# Antibody Fv variants against a carboxymuconolactone decarboxylase-like domain-containing protein from Clonostachys

Target sequence: MSDDKLTTGARLALEFFGAEPLQKIGADARDDLPNSIGREYIAEVCFSSYDRPGLEFRERLMINIAMLVALNRAPELRLHIWAGLKNGLTEEQICEIIRHTMIYCGVPAGRDALRIASDIFHERKQAAEKSSGKERL

Starting Fv, numbered sequentially along each chain: VH: EVQLVESGGGLVQPGGSLRLSCAASGFTFSYKFMSWVRQAPGKGLEWVSLITAVSKKPYYADSVKGRFTISRDNSKNTLYLQMNSLRAEDTAVYYCARTSVTFYFSSFDVWGQGTLVTVSS VL: DIQMTQSPSSLSASVGDRVTITCQASQDKYVLVNWYQQKPGKAPKLLIYDNNKLQTGVPSRFSGSGSGTDFTFTISSLQPEDIATYYCQQGFFTRSTFGQGTKVEIK

Structure prediction before any mutation:
């Protein structure tokens, strides 16, 4: 009646990540079969599931960050740390989530994840400085 | 040389039907979202319909929903628009447009030259 | 659906002038704007996509900017061949809307 799963999932992905991170990812993606499959399937299957009640984006991001540390998925982890900051997680909370994963996933996985978090926090600070006009002076 | 060539326009009476075709060449048609965009004489551009690449899911503007059907034949590199129950306000040049999707944002990066549909008594 | 309100509806300027066209979205969430040029009797041509990215082969005098609900298209130095109607458009995945167009003429 209203939106189908594909449309719902695309909208929720945009709300989850924000336009700027999606624009960056899209700028690097070719318009080809693998990227077309990914765009359609991720929206229809993954992000349409975020329409379910029970967990808000912030809670889902805590879970996602922990799982991505455990799975050692650096490119995806970067994206979800950025989304975490957008959706109300603090730098301290993201670090605590990663620290907590060390108990179960080991120090090497957690250490790598802390390096990724440090990179994202630095990149976000640089983006905020550009928006304040420091570089124009 | 990326090209889109529309055909099938013409004069039709209100309530009639018409089928537009768009022949694509110079790119892998099956990987691209495709759209129809129309322009009434002396007026602006209006998006009409889109069909996705993989799932072939159709989407329509409210003004044409239930009357128009978009489809594609990837083996013939051809996009179609079946227009039924035509009205005078459907009179326009109909453009076939390749839809470039950057993650979930879309633009129309290649256009055909258009085919004129006139709905008149 | 997101409405795109474009202004002005027409303008006249001299060769070499800076020309600015604006486009306003009816909501501030999840809008990226593309800009098209349409010369009389011809199909539209994409110039700018995703607010500020220049399409391949488009001269650098064309640019775009904006965020939120307010978007701007600029021709830094108007040329005789830039006589056209310009459209803004937003497209989120499955649906798309155009502004009403801005006709640009040379004095």
């Amino acid at each position: 009646m209203s939106d189908d799963k594909l449309t719902t999932g695309a909208r929720l992905a945009l709300e989850f990540f924000g336009a700027e991170p999606l624009q960056k990812i899209g700028a690097d993606a070719r318009d080809d079969l693998p990227n077309s499959i990914g765009r359609e399937y991720i929206a229809e299957v993954c992000f349409s599931s975020y329409d379910r009640p029970g967990l808000e984006f912030r809670e889902r991001l805590m879970i996602n960050i922990a799982m991505l540390v455990a799975l050692n998925r650096a490119p995806e982890l970067r994206l979800h740390i950025w989304a975490g900051l957008k959706n109300g997680l603090t730098e301290e909370q993201i670090c605590e989530i990663i620290r907590h994963t060390m108990i179960y996933c080991g120090v090497p996985a957690g250490r790598d994840a802390l390096r990724i978090a440090s990179d994202i926090f630095h990149e976000r600070k640089q983006a905020a400085e550009k928006s304040s006009g420091k570089e124009r002076l | 040389e990326v090209q889109l060539v529309e055909s099938g326009g013409g004069l039709v009476q209100p309530g009639g039907s018409l089928r537009l075709s768009c022949a694509a060449s110079g790119f892998t048609f099956s990987y691209k979202f495709m759209s129809w965009v129309r322009q009434a004489p002396g007026k602006g551009l209006e998006w009409v319909s889109l069909i996705t690449a993989v799932s072939k899911k159709p989407y329509y503007a409210d003004s044409v929903k239930g009357r128009f059907t978009i489809s594609r034949d990837n083996s013939k590199n051809t996009l179609y628009l079946q227009m039924n129950s035509l009205r005078a306000e459907d009179t326009a040049v109909y453009y076939c447009a390749r839809t470039s999707v950057t993650f979930y944002f879309s633009s129309f990066d290649v256009w055909g030259q258009g085919t004129l549909v006139t709905v008149s008594s | 659906d997101i409405q795109m309100t474009q202004s002005p509806s027409s303008l006249s300027a001299s060769v070499g002038d800076r020309v600015t066209i604006t486009c306003q979205a009816s909501q501030d969430k999840y809008v990226l704007v593309n800009w098209y040029q349409q010369k009389p009797g011809k199909a539209p041509k994409l110039l700018i996509y995703d607010n500020n990215k220049l399409q391949t082969g488009v001269p650098s005098r064309f640019s775009g900017s904006g965020s939120g609900t307010d978007f701007t298209f600029t021709i830094s130095s108007l040329q005789p061949e830039d006589i056209a109607t310009y459209y803004c458009q937003q497209g989120f995945f499955t649906r798309s809307t155009f502004g009403q167009g801005t006709k640009v003429e040379i004095k």

All structures and binding effects here, however plausible, are computed predictions rather than measurements.

## Variant 1

Against the starting design, heavy-chain Tyr104→Phe + light-chain Tyr30→Asp wins on predicted affinity and becomes the working design. In CDR-H3, Phe104 gives up tyrosine's hydrogen bond to the target Arg39 backbone, keeps its packing on Ala10, Ala13, Arg39 and Ala43, and adds Leu22. This largely nonpolar patch may suit a ring without a hydroxyl. In CDR-L1, Asp30 stays on target Leu14 and trades Glu15 for Ala19. Either replacement could supply the gain.

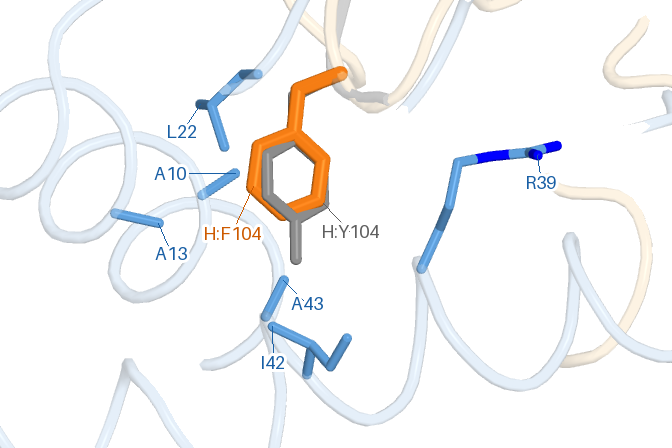
Heavy-chain Tyr104→Phe (old side chain gray, new orange) among target Ala10, Ala13, Leu22, Arg39, Ile42 and Ala43 (blue). Each close-up shows one of several predicted models, with close polar atoms joined by dashes; the description keeps to bonds found in a majority of the models.

## Variant 2

Judged against the working design, heavy-chain Ala53→Asn confers improved predicted binding and is carried forward. In CDR-H2, alanine only grazes target Glu40, whereas the asparagine amide hydrogen-bonds to Ser36. That bond probably explains the gain, which comes even though heavy-chain Val54 and Ser55 lose their backbone hydrogen bonds to target Glu40.

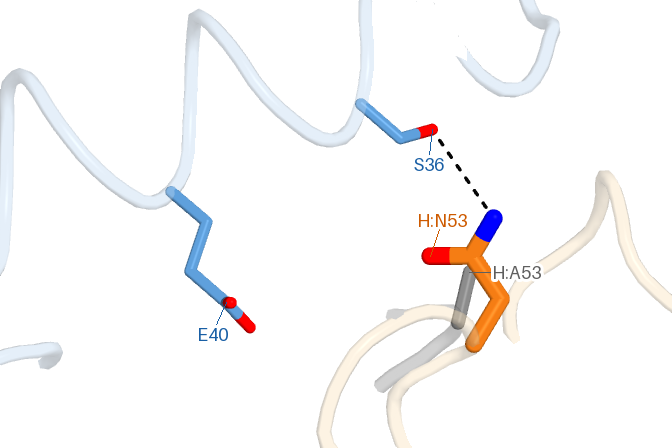
Heavy-chain Ala53→Asn with target Ser36 and Glu40.

## Variant 3

For heavy-chain Tyr31→Asp + Val101→Thr, predicted affinity is similar to that of the working design, which stays. In CDR-H1, Asp31 still touches target Asp32 but swaps packing on Leu33 for a hydrogen bond to its backbone. In CDR-H3, Thr101 replaces packing on target Arg39 with hydrogen bonds to Arg39 and Asp31. The new bonds may merely offset the lost packing.

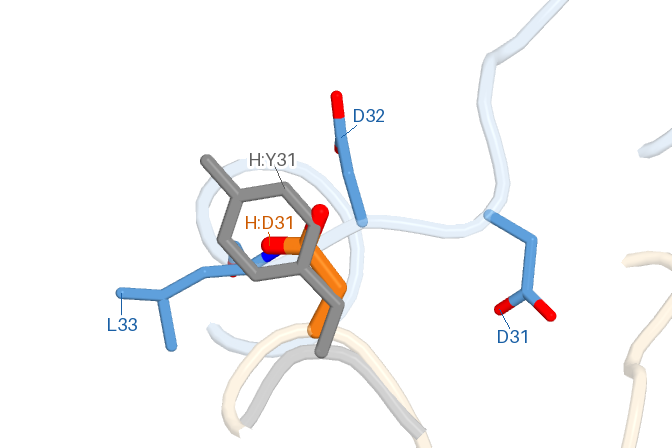
Heavy-chain Tyr31→Asp with target Asp31, Asp32 and Leu33.

## Variant 4

Heavy-chain Asn53→Gln + Ser55→His, both in CDR-H2, disfavors binding in the model and is dropped. Gln53 preserves the hydrogen bond to target Ser36, but the bulkier His55 loses serine's bond to Glu40. Position 55 is the likelier cause, although neither replacement is tested alone.

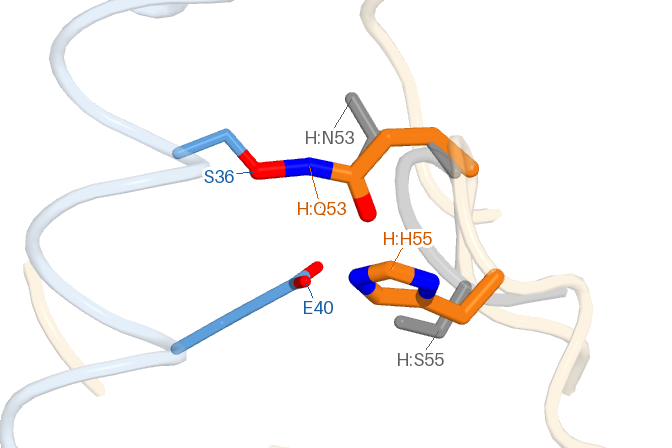
Heavy-chain Asn53→Gln + Ser55→His with target Ser36 and Glu40.

## Variant 5

Against the working design, heavy-chain Phe103→Ile + light-chain Thr94→Gln loses heavily on predicted affinity and is set aside. In CDR-H3, Ile103 keeps target Leu22, Ile25 and the backbone hydrogen bond to Arg39, and touches Gly26, but no longer packs on Arg39. In CDR-L3, Gln94 retains the hydrogen bond to target Thr7 and adds packing there. Losing a flat ring against the arginine is a plausible, though unisolated, cause.

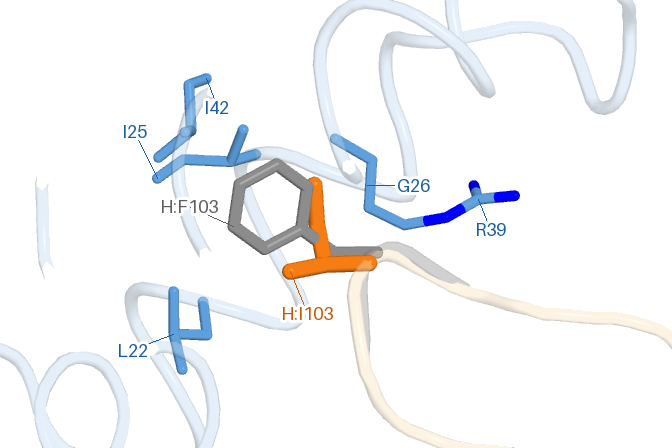
Heavy-chain Phe103→Ile with target Leu22, Ile25, Gly26, Arg39 and Ile42.

## Variant 6

Heavy-chain Val101→Thr alone confers essentially no change in predicted binding and is not kept. Threonine is close to valine in shape, and its hydroxyl bonds to target Asp31 and Arg39 in place of the packing on Arg39. Such bonds may only repay the cost of displacing water from these charged groups.

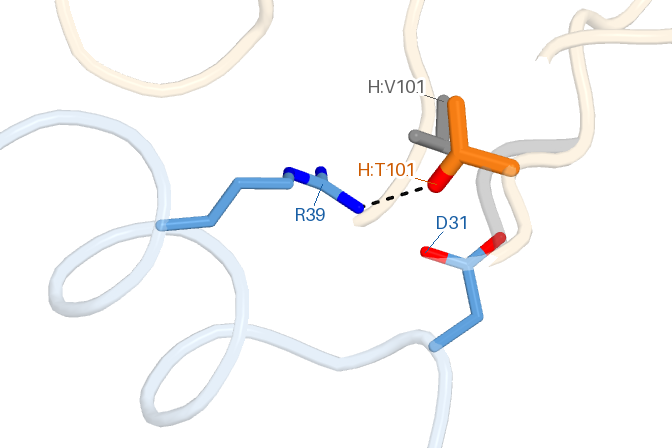
Heavy-chain Val101→Thr with target Asp31 and Arg39.

## Variant 7

For heavy-chain Tyr31→Asp + Thr99→Leu + light-chain Lys53→Ile, predicted affinity is higher, and all three enter the working design. Heavy-chain Asp31 again bonds to the target Leu33 backbone, while heavy-chain Thr102 gains packing on target Gln23 and Ala27. Leu99 in CDR-H3 and Ile53 in CDR-L2 hardly reach the target, like the residues they replace. Since Tyr31→Asp brought no evident gain in variant 3, these two may help indirectly, perhaps by settling the loops, but the contacts do not establish this.

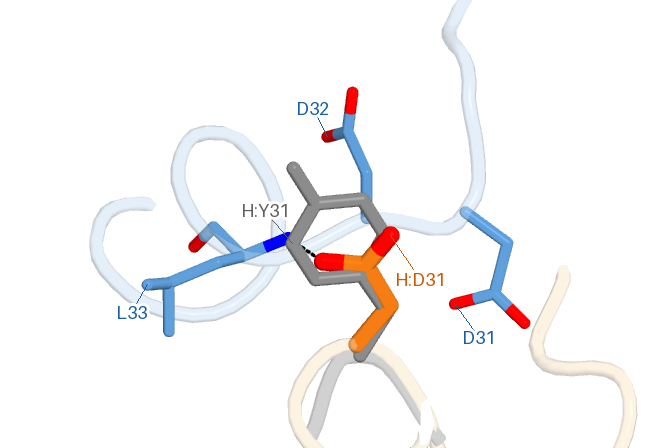
Heavy-chain Tyr31→Asp with target Asp31, Asp32 and Leu33.

## Variant 8

Heavy-chain Thr52→Leu + Val101→Thr has a neutral influence on modelled binding, so the working design stands. In CDR-H2, Leu52 packs on target Glu40, which Thr52 only brushes. Thr101 keeps just its backbone hydrogen bond to target Asp31. Elsewhere, heavy-chain Phe104 loses target Leu22 and light-chain Phe92 loses target Arg11, possibly cancelling any gain.

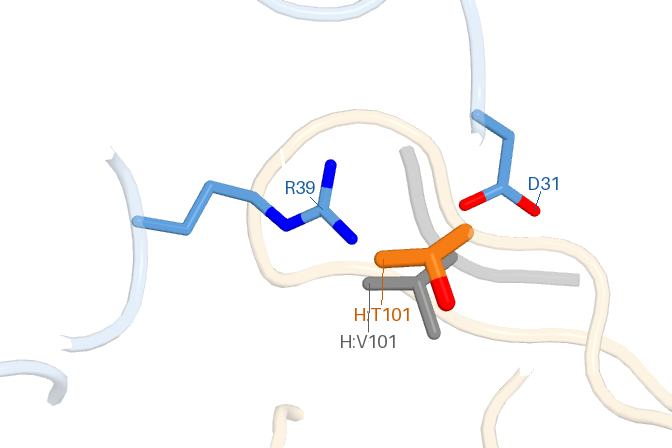
Heavy-chain Val101→Thr with target Asp31 and Arg39.

## Variant 9

Against the working design, heavy-chain Thr52→Leu + Ser100→Lys ties on predicted affinity and is not adopted. Leu52 again packs on target Glu40. In CDR-H3, Lys100 could in principle pair with target Asp31, but like serine it makes only marginal contact and forms no salt bridge.

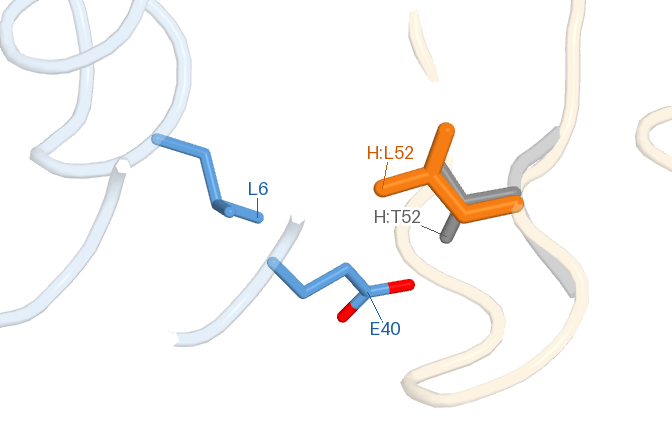
Heavy-chain Thr52→Leu with target Leu6 and Glu40.

## Variant 10

Heavy-chain Thr52→Leu alone leaves predicted binding about the same and is not retained. Leucine packs on target Glu40, and light-chain Phe93 gains target Ala43. The contacts of heavy-chain Phe104 with target Leu22 and light-chain Phe92 with target Arg11 again disappear. The larger side chain seems to redistribute packing without improving it.

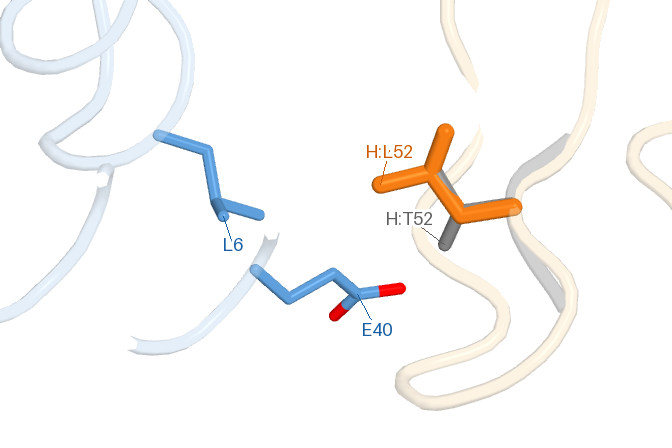
Heavy-chain Thr52→Leu with target Leu6 and Glu40.

## Variant 11

For heavy-chain Val54→Thr + Lys57→Tyr + Val101→Gly, predicted affinity is far lower, and the working design remains. In CDR-H2, polar Thr54 loses all of valine's packing on target Ser36, Ile37 and Glu40. Tyr57 trades the salt bridge to target Glu44 for a hydrogen bond and broader packing, while heavy-chain Lys56 picks up the bridge. Gly101 loses packing on target Arg39 and may loosen CDR-H3. The loss of the valine side chains probably matters, but the replacements cannot be separated.

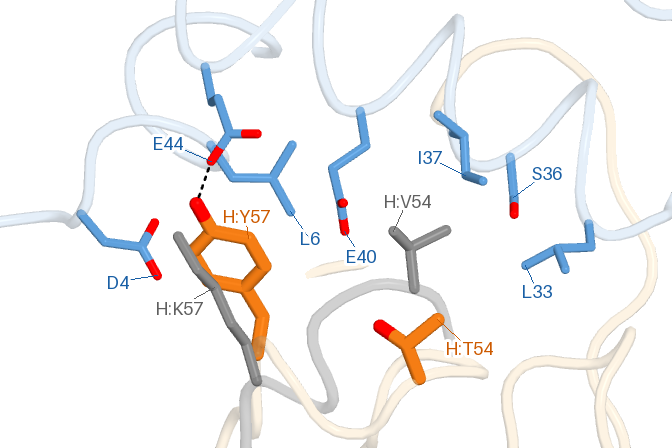
Heavy-chain Lys57→Tyr + Val54→Thr with target Asp4, Leu6, Ser36, Ile37, Glu40 and Glu44.

## Variant 12

Heavy-chain Val101→Thr, now alone in the updated working design, is again neutral for predicted binding and is left out. Hydrogen bonds to target Asp31 and Arg39 replace packing on Arg39, apparently an even exchange.

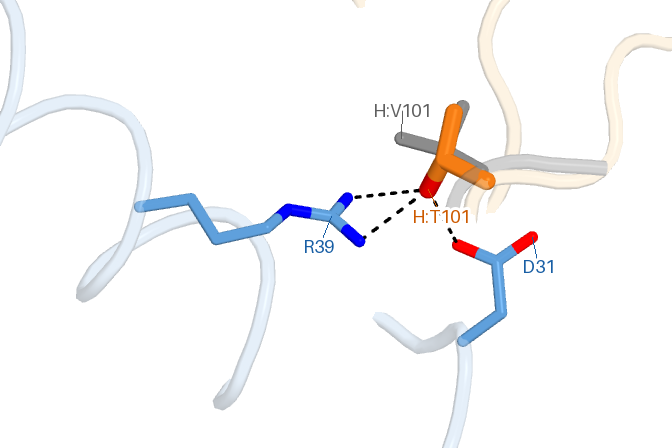
Heavy-chain Val101→Thr with target Asp31 and Arg39.

## Variant 13

Against the working design, heavy-chain Asn53→Phe + Tyr59→Lys + light-chain Lys29→Val loses on predicted affinity and is dropped. Phe53 packs on target Asp32, Leu33 and Ser36 but cannot make asparagine's hydrogen bond. In CDR-H2, Lys59 forms a salt bridge with target Asp4, giving up tyrosine's hydrogen bond to Asp4 and packing on Asp4 and Leu6. In CDR-L1, Val29 has no stable contact. Light-chain Arg95 gains a salt bridge to target Asp3 but nears the like-charged Arg11. The new contacts seem not to repay these costs.

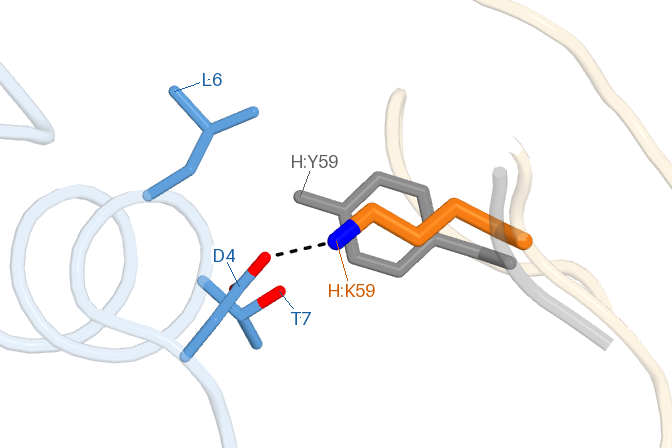
Heavy-chain Tyr59→Lys with target Asp4, Leu6 and Thr7.

## Variant 14

Heavy-chain Phe33→Asn + Val101→Thr confers no clear change in predicted binding and is not carried forward. Neither residue at CDR-H1 position 33 holds a steady target contact here, which may explain the tolerance. Thr101 behaves like valine this time, packing on target Arg39 and keeping its backbone bond to Asp31.

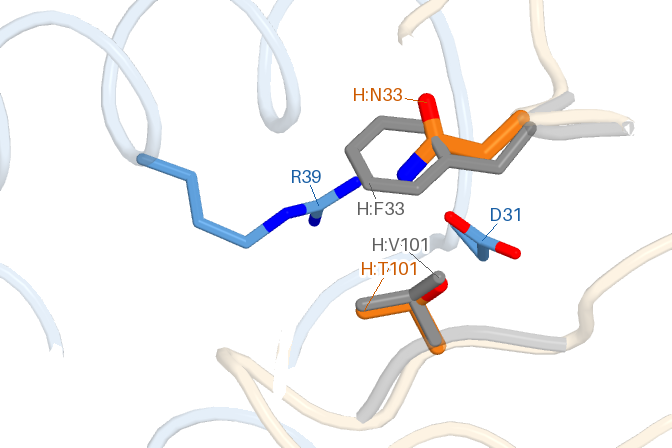
Heavy-chain Val101→Thr + Phe33→Asn with target Asp31 and Arg39.

## Variant 15

For heavy-chain Ser55→Asn + Val101→Phe + light-chain Asp50→Ser, predicted affinity is lower, so the working design stays. Asn55 loses the hydrogen bond to target Glu40, as histidine did. In CDR-L2, the shorter Ser50 loses both the hydrogen bond and the packing with target Gln23. Phe101 keeps valine's contacts, so the lost polar bonds are the more visible suspects, though its bulk could also disturb the loop.

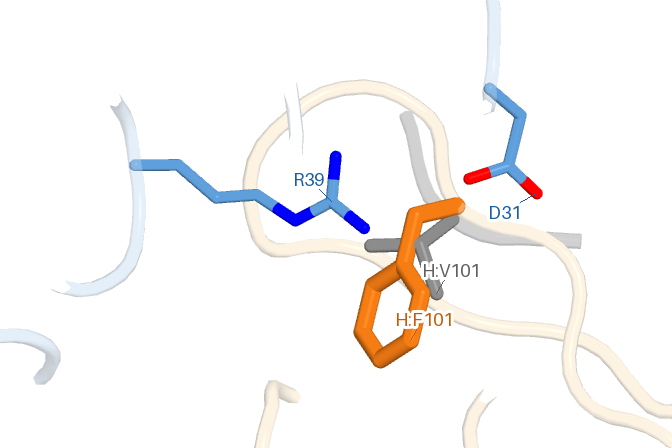
Heavy-chain Val101→Phe with target Asp31 and Arg39.

## Variant 16

Heavy-chain Val54→Leu + light-chain Asp30→Ser + Phe92→Tyr disfavors predicted binding and is not kept. Leu54 retains target Ile37 and Glu40 but loses Ser36, and Ser30 loses target Ala19. In CDR-L3, Tyr92 gains a hydrogen bond to the target Ala10 backbone but loses packing on Arg11. Each replacement sheds some packing, and these losses may add up.

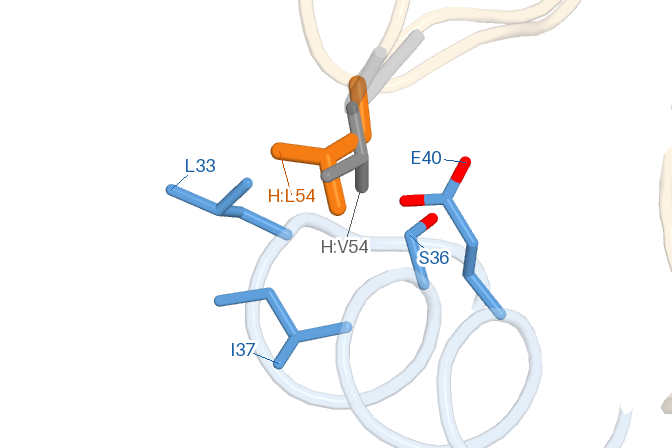
Heavy-chain Val54→Leu with target Leu33, Ser36, Ile37 and Glu40.

## Final design

Variant 7 is the best overall, with a confidently modelled interface and far better predicted binding than the start. It carries heavy-chain Tyr31→Asp + Ala53→Asn + Thr99→Leu + Tyr104→Phe and light-chain Tyr30→Asp + Lys53→Ile.

Final sequence: VH: EVQLVESGGGLVQPGGSLRLSCAASGFTFSDKFMSWVRQAPGKGLEWVSLITNVSKKPYYADSVKGRFTISRDNSKNTLYLQMNSLRAEDTAVYYCARLSVTFFFSSFDVWGQGTLVTVSS VL: DIQMTQSPSSLSASVGDRVTITCQASQDKDVLVNWYQQKPGKAPKLLIYDNNILQTGVPSRFSGSGSGTDFTFTISSLQPEDIATYYCQQGFFTRSTFGQGTKVEIK

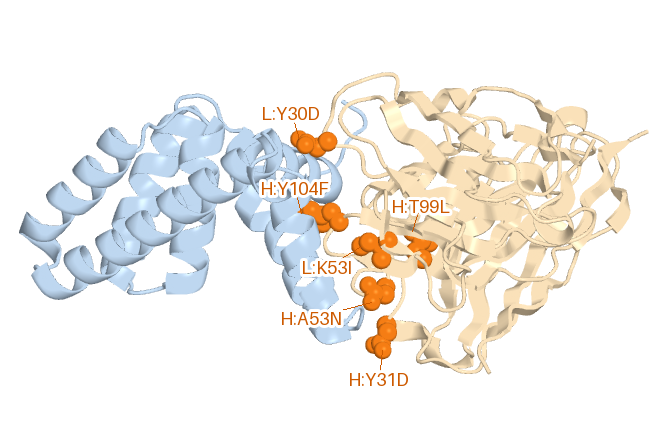
The final complex, with the target pale blue, the binder pale orange and side chains that differ from the start as orange spheres.

## What the predictions favor

The target appears to want aromatic packing on its helices. Heavy-chain Phe103, Phe104 and Phe105 cover target Ala10, Leu14, Ala19, Leu22, Ile25, Arg39, Ile42 and Ala43, while light-chain Phe92 and Phe93 extend the patch to target Leu6 and Arg11. Heavy-chain position 54 seems best served by a compact hydrophobic valine against target Ser36, Ile37 and Glu40.

Around this core, the predictions favor well-placed polar groups. The clearest case is heavy-chain Asn53, bonding to target Ser36, the only improvement isolated to one replacement. The best design also pairs heavy-chain Lys32, Ser55, Lys57 and Tyr59 with the acidic target residues Asp31, Glu40, Glu44 and Asp4, respectively, and light-chain Asp50 with target Gln23.

Extra bulk at heavy-chain 52 or a hydroxyl at heavy-chain 101 brings new contacts without a predicted gain. The predictions argue against removing the heavy-chain Phe103 ring, replacing heavy-chain Val54, enlarging heavy-chain Ser55, or giving up the hydrogen bonds to target Ser36 and Gln23, though each of these warnings rests on variants with several replacements.